# Redesigning a minibinder against a bacterial MoaD/ThiS family protein

The target was a bacterial MoaD/ThiS family protein.

Target sequence: MESNWDGSASPFQKERKLAHVTLPRSLSEKVEGELELEVDARNVRALIRALDLRFPGIGEILSGQTAVAIDGEILSEAGIEPLSAQSEVHFLPRVGGG

Starting binder: SSEEEEKELIEKIARLNKIIEKAVKLAIKQEDKDDKEYIKSFLKEQYKKAEKFLDKFEDNEKYADEIDEVLRNFKNALSLLDFLISQ

Folding the sequences together gives this model.
Amino acid sequence: MESNWDGSASPFQKERKLAHVTLPRSLSEKVEGELELEVDARNVRALIRALDLRFPGIGEILSGQTAVAIDGEILSEAGIEPLSAQSEVHFLPRVGGG
Amino acid sequence: SSEEEEKELIEKIARLNKIIEKAVKLAIKQEDKDDKEYIKSFLKEQYKKAEKFLDKFEDNEKYADEIDEVLRNFKNALSLLDFLISQ
Repeated sequence: MESNWDGSASPFQKERKLAHVTLPRSLSEKVEGELELEVDARNVRALIRALDLRFPGIGEILSGQTAVAIDGEILSEAGIEPLSAQSEVHFLPRVGGG
Repeated sequence: SSEEEEKELIEKIARLNKIIEKAVKLAIKQEDKDDKEYIKSFLKEQYKKAEKFLDKFEDNEKYADEIDEVLRNFKNALSLLDFLISQ
């Protein structure tokens, strides 16, 4: 019981780079209702991989059927786009229809 | 400096107008009202963030018209989405 310090930690503690991710409601079943997530990823491609590992099969949907917005900016091609610890990522429907 | 801040303001306004344009185009294409509602919610989030950012420039007379216009564009886009969803 020796941790009376103000959040001081080991000298190797690293700053977390969690992107806040919002998914369309159509994916609710695939993500078991988790439509808002915090994900550690340094770019969009890594983000999609992390999501696919957690929810198998979602990666193809996100790559093929969604547009990506980073901090509101809707991108045409987003795979290598870097993310920061405060990045807000929305996967938006790309094509019309349900 | 003031010149650099104004450059950033102008660039931000241009990016915000692009966000509005792309979001509206995307929402119009959706047949599913739930997808339109999701895009509206996204645009509402962007509007709130834009208001916070632009508040810092409320006394900027040089670009006051551009600031007013982008805020009006947000309001008009959200009203359009409300109408389309209510059909």

All structures here were modeled, so every effect on binding is a prediction rather than a measurement.

## Candidate 1: Q30T

Our model estimated that Q30T diminished binding. In the binder's loop, Gln30 had rested against target Pro93, whereas the shorter threonine only grazed target Val95, suggesting that reach mattered here. The starting design remained the parent sequence, the best so far and the basis for the next candidate.

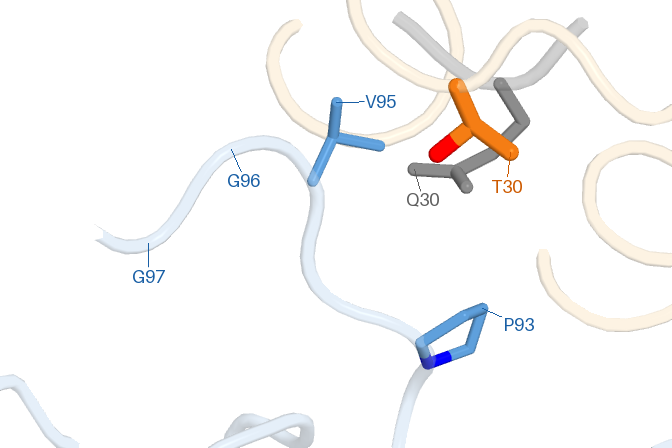
Q30T near target Pro93 and Val95, with the old side chain in gray, the new one in orange and target residues in blue. Throughout, dashed lines are the polar contacts of just the one model drawn; some don't hold up in repeat predictions, and the text doesn't count them.

## Candidate 2: I19M and K49G

The predicted verdict on I19M with K49G was a major setback. Binder Ile19, in helix 1, had touched target Gly72, and Lys49, in helix 2, had brushed target Glu88. The variant could not be placed reliably on the target, so its contacts offered no explanation, and it was dropped.

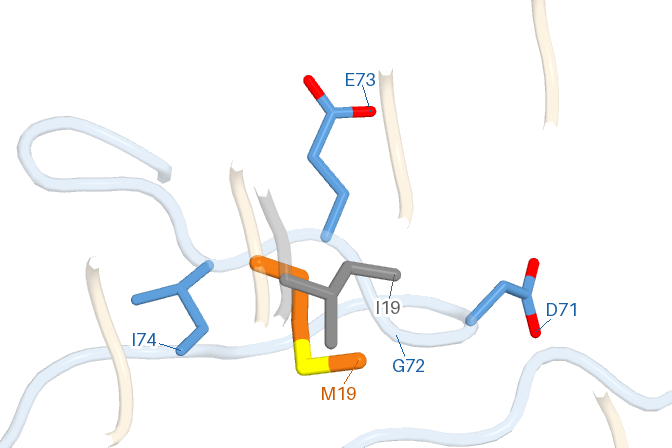
I19M beside target Asp71, Gly72, Glu73 and Ile74.

## Candidate 3: I10A and E45L

With I10A and E45L in place, the modeled binder engaged the target better than the parent sequence did. Position 10, in helix 1, made no consistent target contact either way. In helix 2, Glu45 had hydrogen-bonded to target His90, while leucine only skimmed His90 and nearby Glu88. Removing a negative charge near that glutamate may have helped, though neither substitution was tested alone. Both were kept.

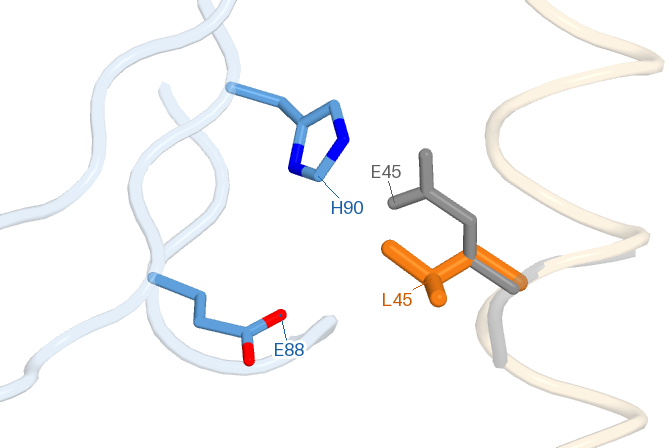
E45L beside target Glu88 and His90.

## Candidate 4: A23M and K29R

The A23M and K29R variant was predicted to bind far more weakly than the parent sequence. In helix 1, Met23 pressed against target Ile74 and Leu92, where alanine had only grazed Ile74. In the loop, Arg29 loosened the lysine's contact with target Val95.

Binder Asp34 gained contact with target Arg25, but binder Ile19 lost target Gly72, Lys22 lost its hydrogen bond to target Ile74, and Leu26 lost target Leu92. The bulkier methionine may have displaced helix 1. The pair was discarded.

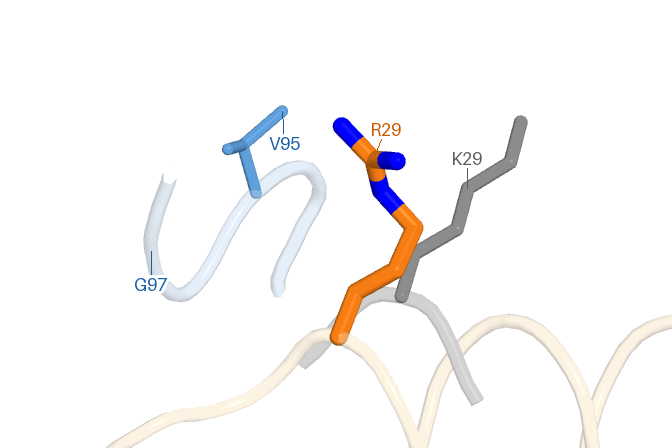
K29R near target Val95 and Gly97.

## Candidate 5: K22N and L26Q

For predicted binding, K22N with L26Q was detrimental. In helix 1, Asn22 still touched target Ile74 but lacked the lysine's hydrogen bond to its backbone. Gln26 stayed against target Leu92, placing a polar amide on a hydrophobic side chain, and binder Phe42 lost contact with that leucine. Either substitution could have been responsible, and neither was kept.

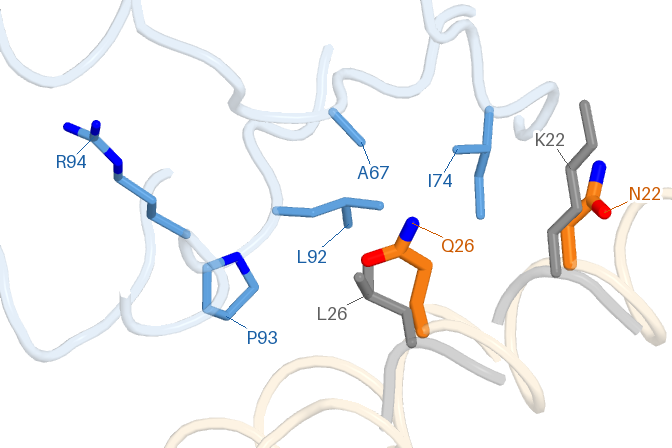
L26Q and K22N with target Ala67, Ile74, Leu92, Pro93 and Arg94.

## Candidate 6: Y38D

With Y38D, the binder was expected to bind more tightly. Tyr38, in helix 2, had spread across target residues 22–24 and 91–93, hydrogen-bonding to the backbones of Thr22 and Phe91. Aspartate retained target Pro24 and Pro93 and formed both a salt bridge with target Arg25 and a hydrogen bond to its backbone. Binder Gln30 also traded target Pro93 for a hydrogen bond to the target's Val95 backbone.

A well-placed charge apparently outweighed the ring's broader coverage. Y38D joined the parent sequence.

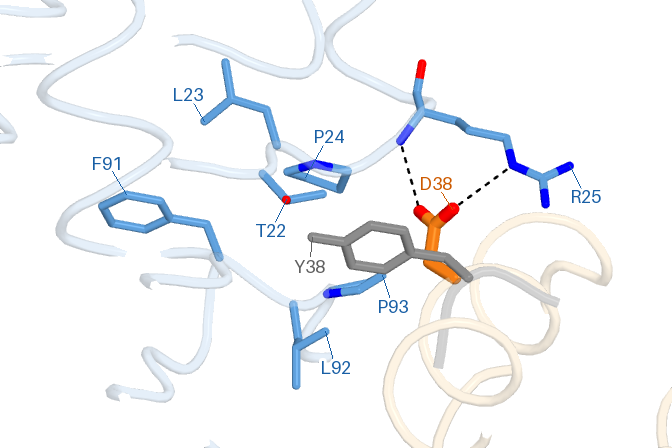
Y38D among target Thr22, Pro24, Arg25, Phe91 and Pro93.

## Candidate 7: I19A and E37R

Our model estimated that I19A with E37R left binding about the same. Alanine reduced the binder's contact with target Gly72 to a light touch and also grazed target Ile74. In helix 2, Arg37 lay against target Arg25 as the glutamate had, now bringing like charges together. Both changes looked unfavorable, so the contacts did not explain the tolerance. The parent sequence stood.

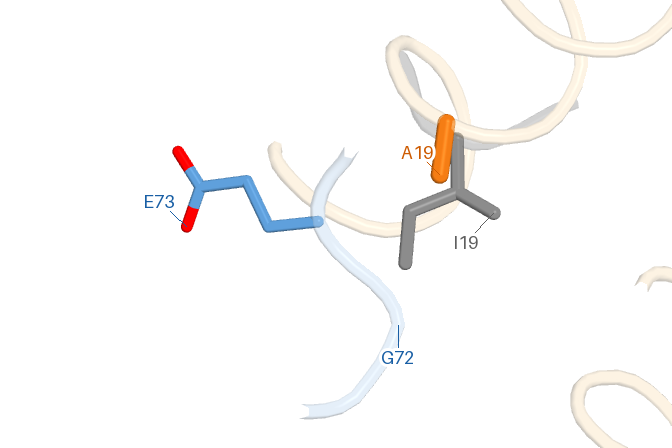
I19A near target Gly72 and Glu73.

## Candidate 8: K29Y and D34E

The forecast for K29Y with D34E was a neutral change. The loop's Tyr29 met target Gly98, replacing a faint contact with Val95. In helix 2, the longer Glu34 settled more fully against target Arg25, and binder Ser41 gained a hydrogen bond to that arginine. These additions brought no clear advantage and were not adopted.

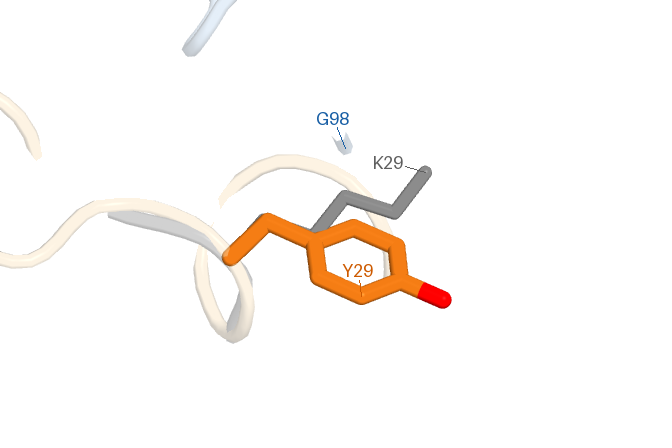
K29Y beside target Gly98.

## Candidate 9: K12R

With K12R in place, the modeled binder engaged the target about as well as the parent sequence did. This helix 1 substitution preserved the charge, and neither side chain consistently reached the target, which probably explained the indifference. Lys12 stayed.

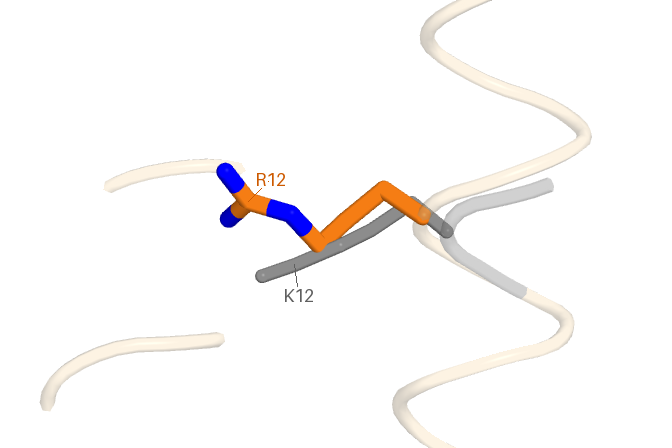
K12R, with no target residue close enough to be drawn.

## Candidate 10: L26K

The L26K variant was predicted to bind much more weakly than the parent sequence. Binder Leu26 had nestled against target Leu92 and Arg94, whereas lysine left both for Ile74. Binder Lys29 gained firmer contact with target Val95, but Gln30 lost its hydrogen bond there.

This lone substitution suggested that position 26 needed a hydrophobic side chain, since a positive charge would sit poorly between a leucine and an arginine. Leu26 was retained.

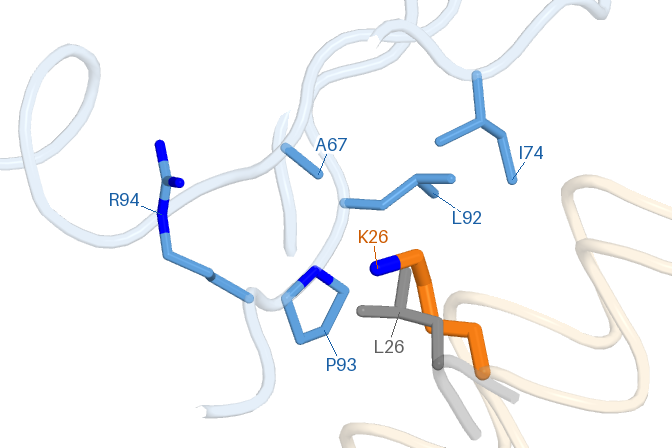
L26K amid target Ala67, Ile74, Leu92, Pro93 and Arg94.

## Candidate 11: Q46H

As far as predicted binding went, Q46H was neutral. In helix 2, histidine kept the glutamine's contact with target Gly72, hydrogen-bonded to its backbone and reached target Asp71. Binder Leu45 also gained contact with target Glu88. However, binder Leu26 lost target Arg94, and Gln30 lost its hydrogen bond to target Val95. Gains and losses may have canceled, and the parent sequence was unchanged.

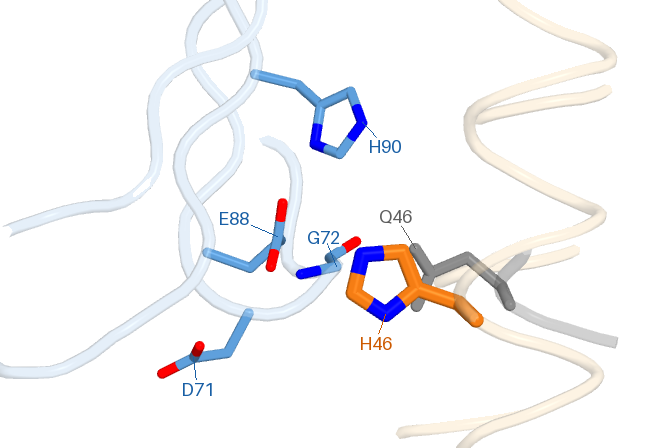
Q46H near target Asp71, Gly72, Glu88 and His90.

## Candidate 12: K29P and Q30L

With K29P and Q30L, the binder was expected to bind more tightly. Pro29 sat against target Val95, which lysine had only brushed. Leu30 gave up the glutamine's backbone hydrogen bond but covered target Pro93 as well as Arg94. Binder Leu26 additionally reached target Ile74, and Ile39 reached target Leu92.

Proline may have stiffened the loop while leucine supplied a nonpolar surface, though their contributions were not separated. Both entered the parent sequence.

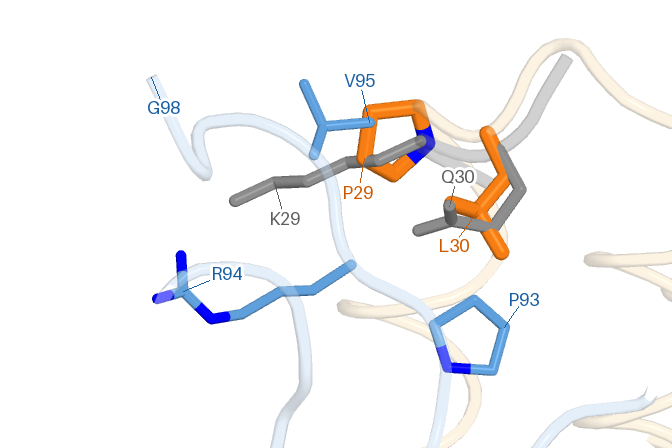
Q30L and K29P along target Pro93, Arg94, Val95 and Gly98.

## Candidate 13: Q46R

Our model estimated that Q46R did not appreciably change binding. Binder Gln46 had only skimmed target Asp71, Gly72 and His90. Arginine leaned on the first two and formed a salt bridge with target Glu88. As with histidine, extra polar contact here brought no clear gain, perhaps because it competed with water. Gln46 stayed.

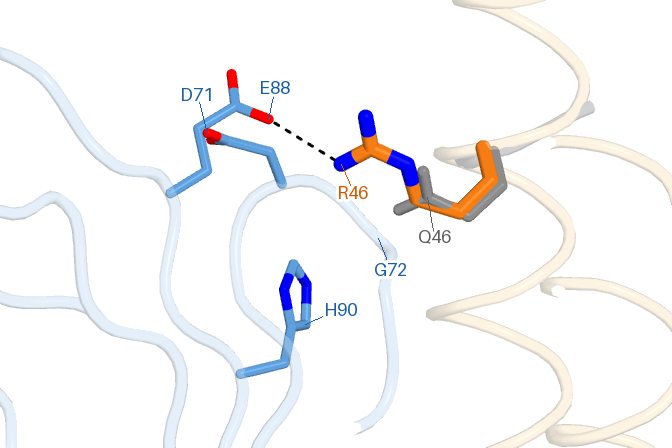
Q46R near target Asp71, Gly72, Glu88 and His90.

## Candidate 14: D38A and L45M

In prediction, D38A with L45M amounted to a large setback. Binder Ala38 retained only target Pro93, losing Pro24 and both polar links to Arg25. Met45 grazed target His90 much as leucine had, and binder Leu30 gained target Val95. Losing the aspartate was the likelier cause, although the pairing left this unproven. Both substitutions were dropped.

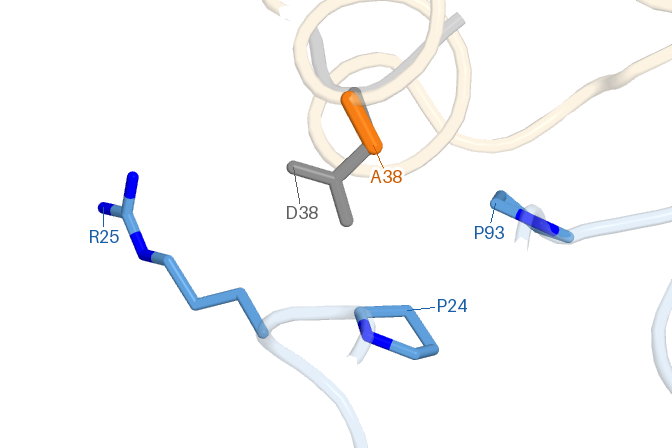
D38A beside target Pro24, Arg25 and Pro93.

## Candidate 15: L45Q

With L45Q in place, modeled engagement of the target matched that of the parent sequence. Glutamine restored a hydrogen bond to target His90 without the original glutamate's charge. That bond apparently offered little over leucine's light touch, so Leu45 remained.

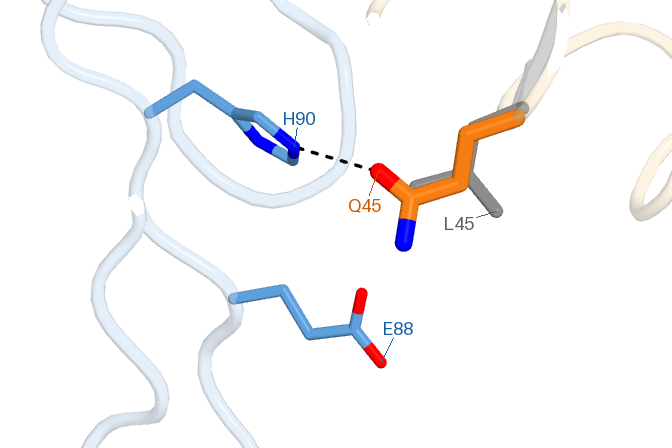
L45Q beside target Glu88 and His90.

## Candidate 16: S41T and L45Y

The S41T and L45Y variant was predicted to bind on par with the parent sequence. In helix 2, Thr41 lost the serine's faint contact with target Arg25. Tyr45 lay against target His90 and Glu88, hydrogen-bonding to the latter, while binder Leu30 gained target Val95. Position 45 again seemed tolerant of different uncharged side chains. Neither substitution was kept.

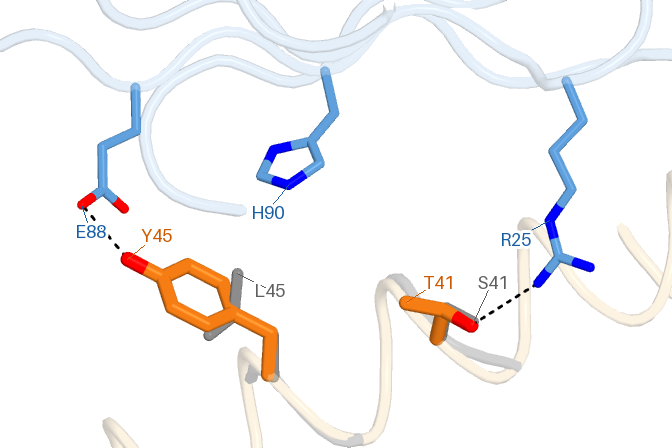
L45Y and S41T with target Arg25, Glu88 and His90.

## Candidate 17: L26R and L30I

For predicted binding, L26R with L30I was strongly detrimental. Binder Leu26 had contacted target Ala67, Ile74, Leu92 and Arg94, of which arginine kept only Ile74. Ile30 held target Pro93 but exchanged Arg94 for Val95, and binder Ile39 lost target Pro93. The resemblance to L26K pointed toward the charge at position 26, without clearing L30I. The pair was rejected.

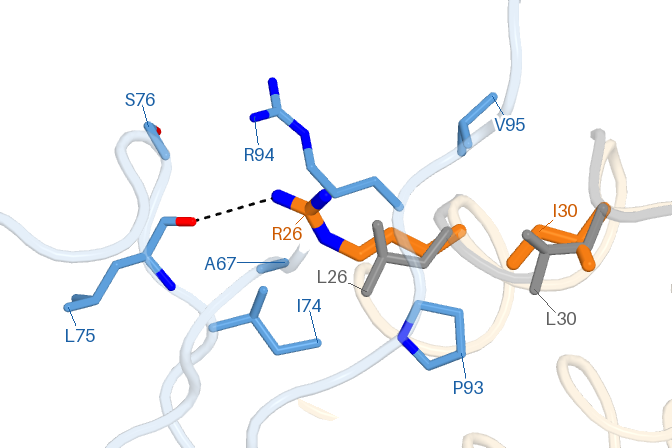
L26R and L30I with target Ala67, Ile74, Pro93, Arg94 and Val95.

## What the predictions favored

The best design was candidate 12, carrying I10A, K29P, Q30L, Y38D and E45L. Its modeled interface was confident, and its predicted binding was far better than the starting design's.

Final binder: SSEEEEKELAEKIARLNKIIEKAVKLAIPLEDKDDKEDIKSFLKLQYKKAEKFLDKFEDNEKYADEIDEVLRNFKNALSLLDFLISQ

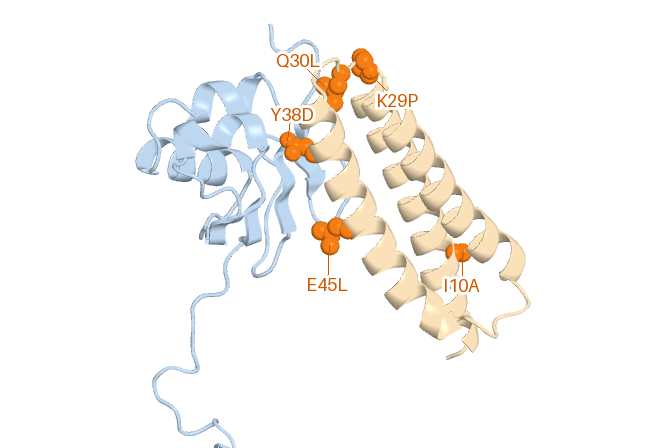
The final complex, with the target in pale blue, the binder in pale orange and side chains that differ from the start as orange spheres.

The predictions favored a hydrophobic center, with binder Leu26, Ile39 and Phe42 gathered around target Leu92, and Leu26 and Phe42 also covering target Ile74. Ile39 and Phe42 were never varied, so their importance rested on contacts alone. In the loop, the nonpolar pair Pro29 and Leu30 suited target Pro93 through Val95.

Around that center, the clearest preference was for binder Asp38, a short acidic side chain facing target Arg25. The favored design also retained Lys22, hydrogen-bonded to the target's Ile74 backbone, and Lys49, salt-bridged to target Glu88. Binder position 45 accepted several uncharged residues, and extra polar contacts from position 46 earned no clear benefit.

The predictions argued most strongly against positive charge at binder position 26, and also against threonine at 30. More tentatively, because these came in pairs, they discouraged glutamine at 26, added bulk at 23, and giving up Lys22, Asp38 or Lys49.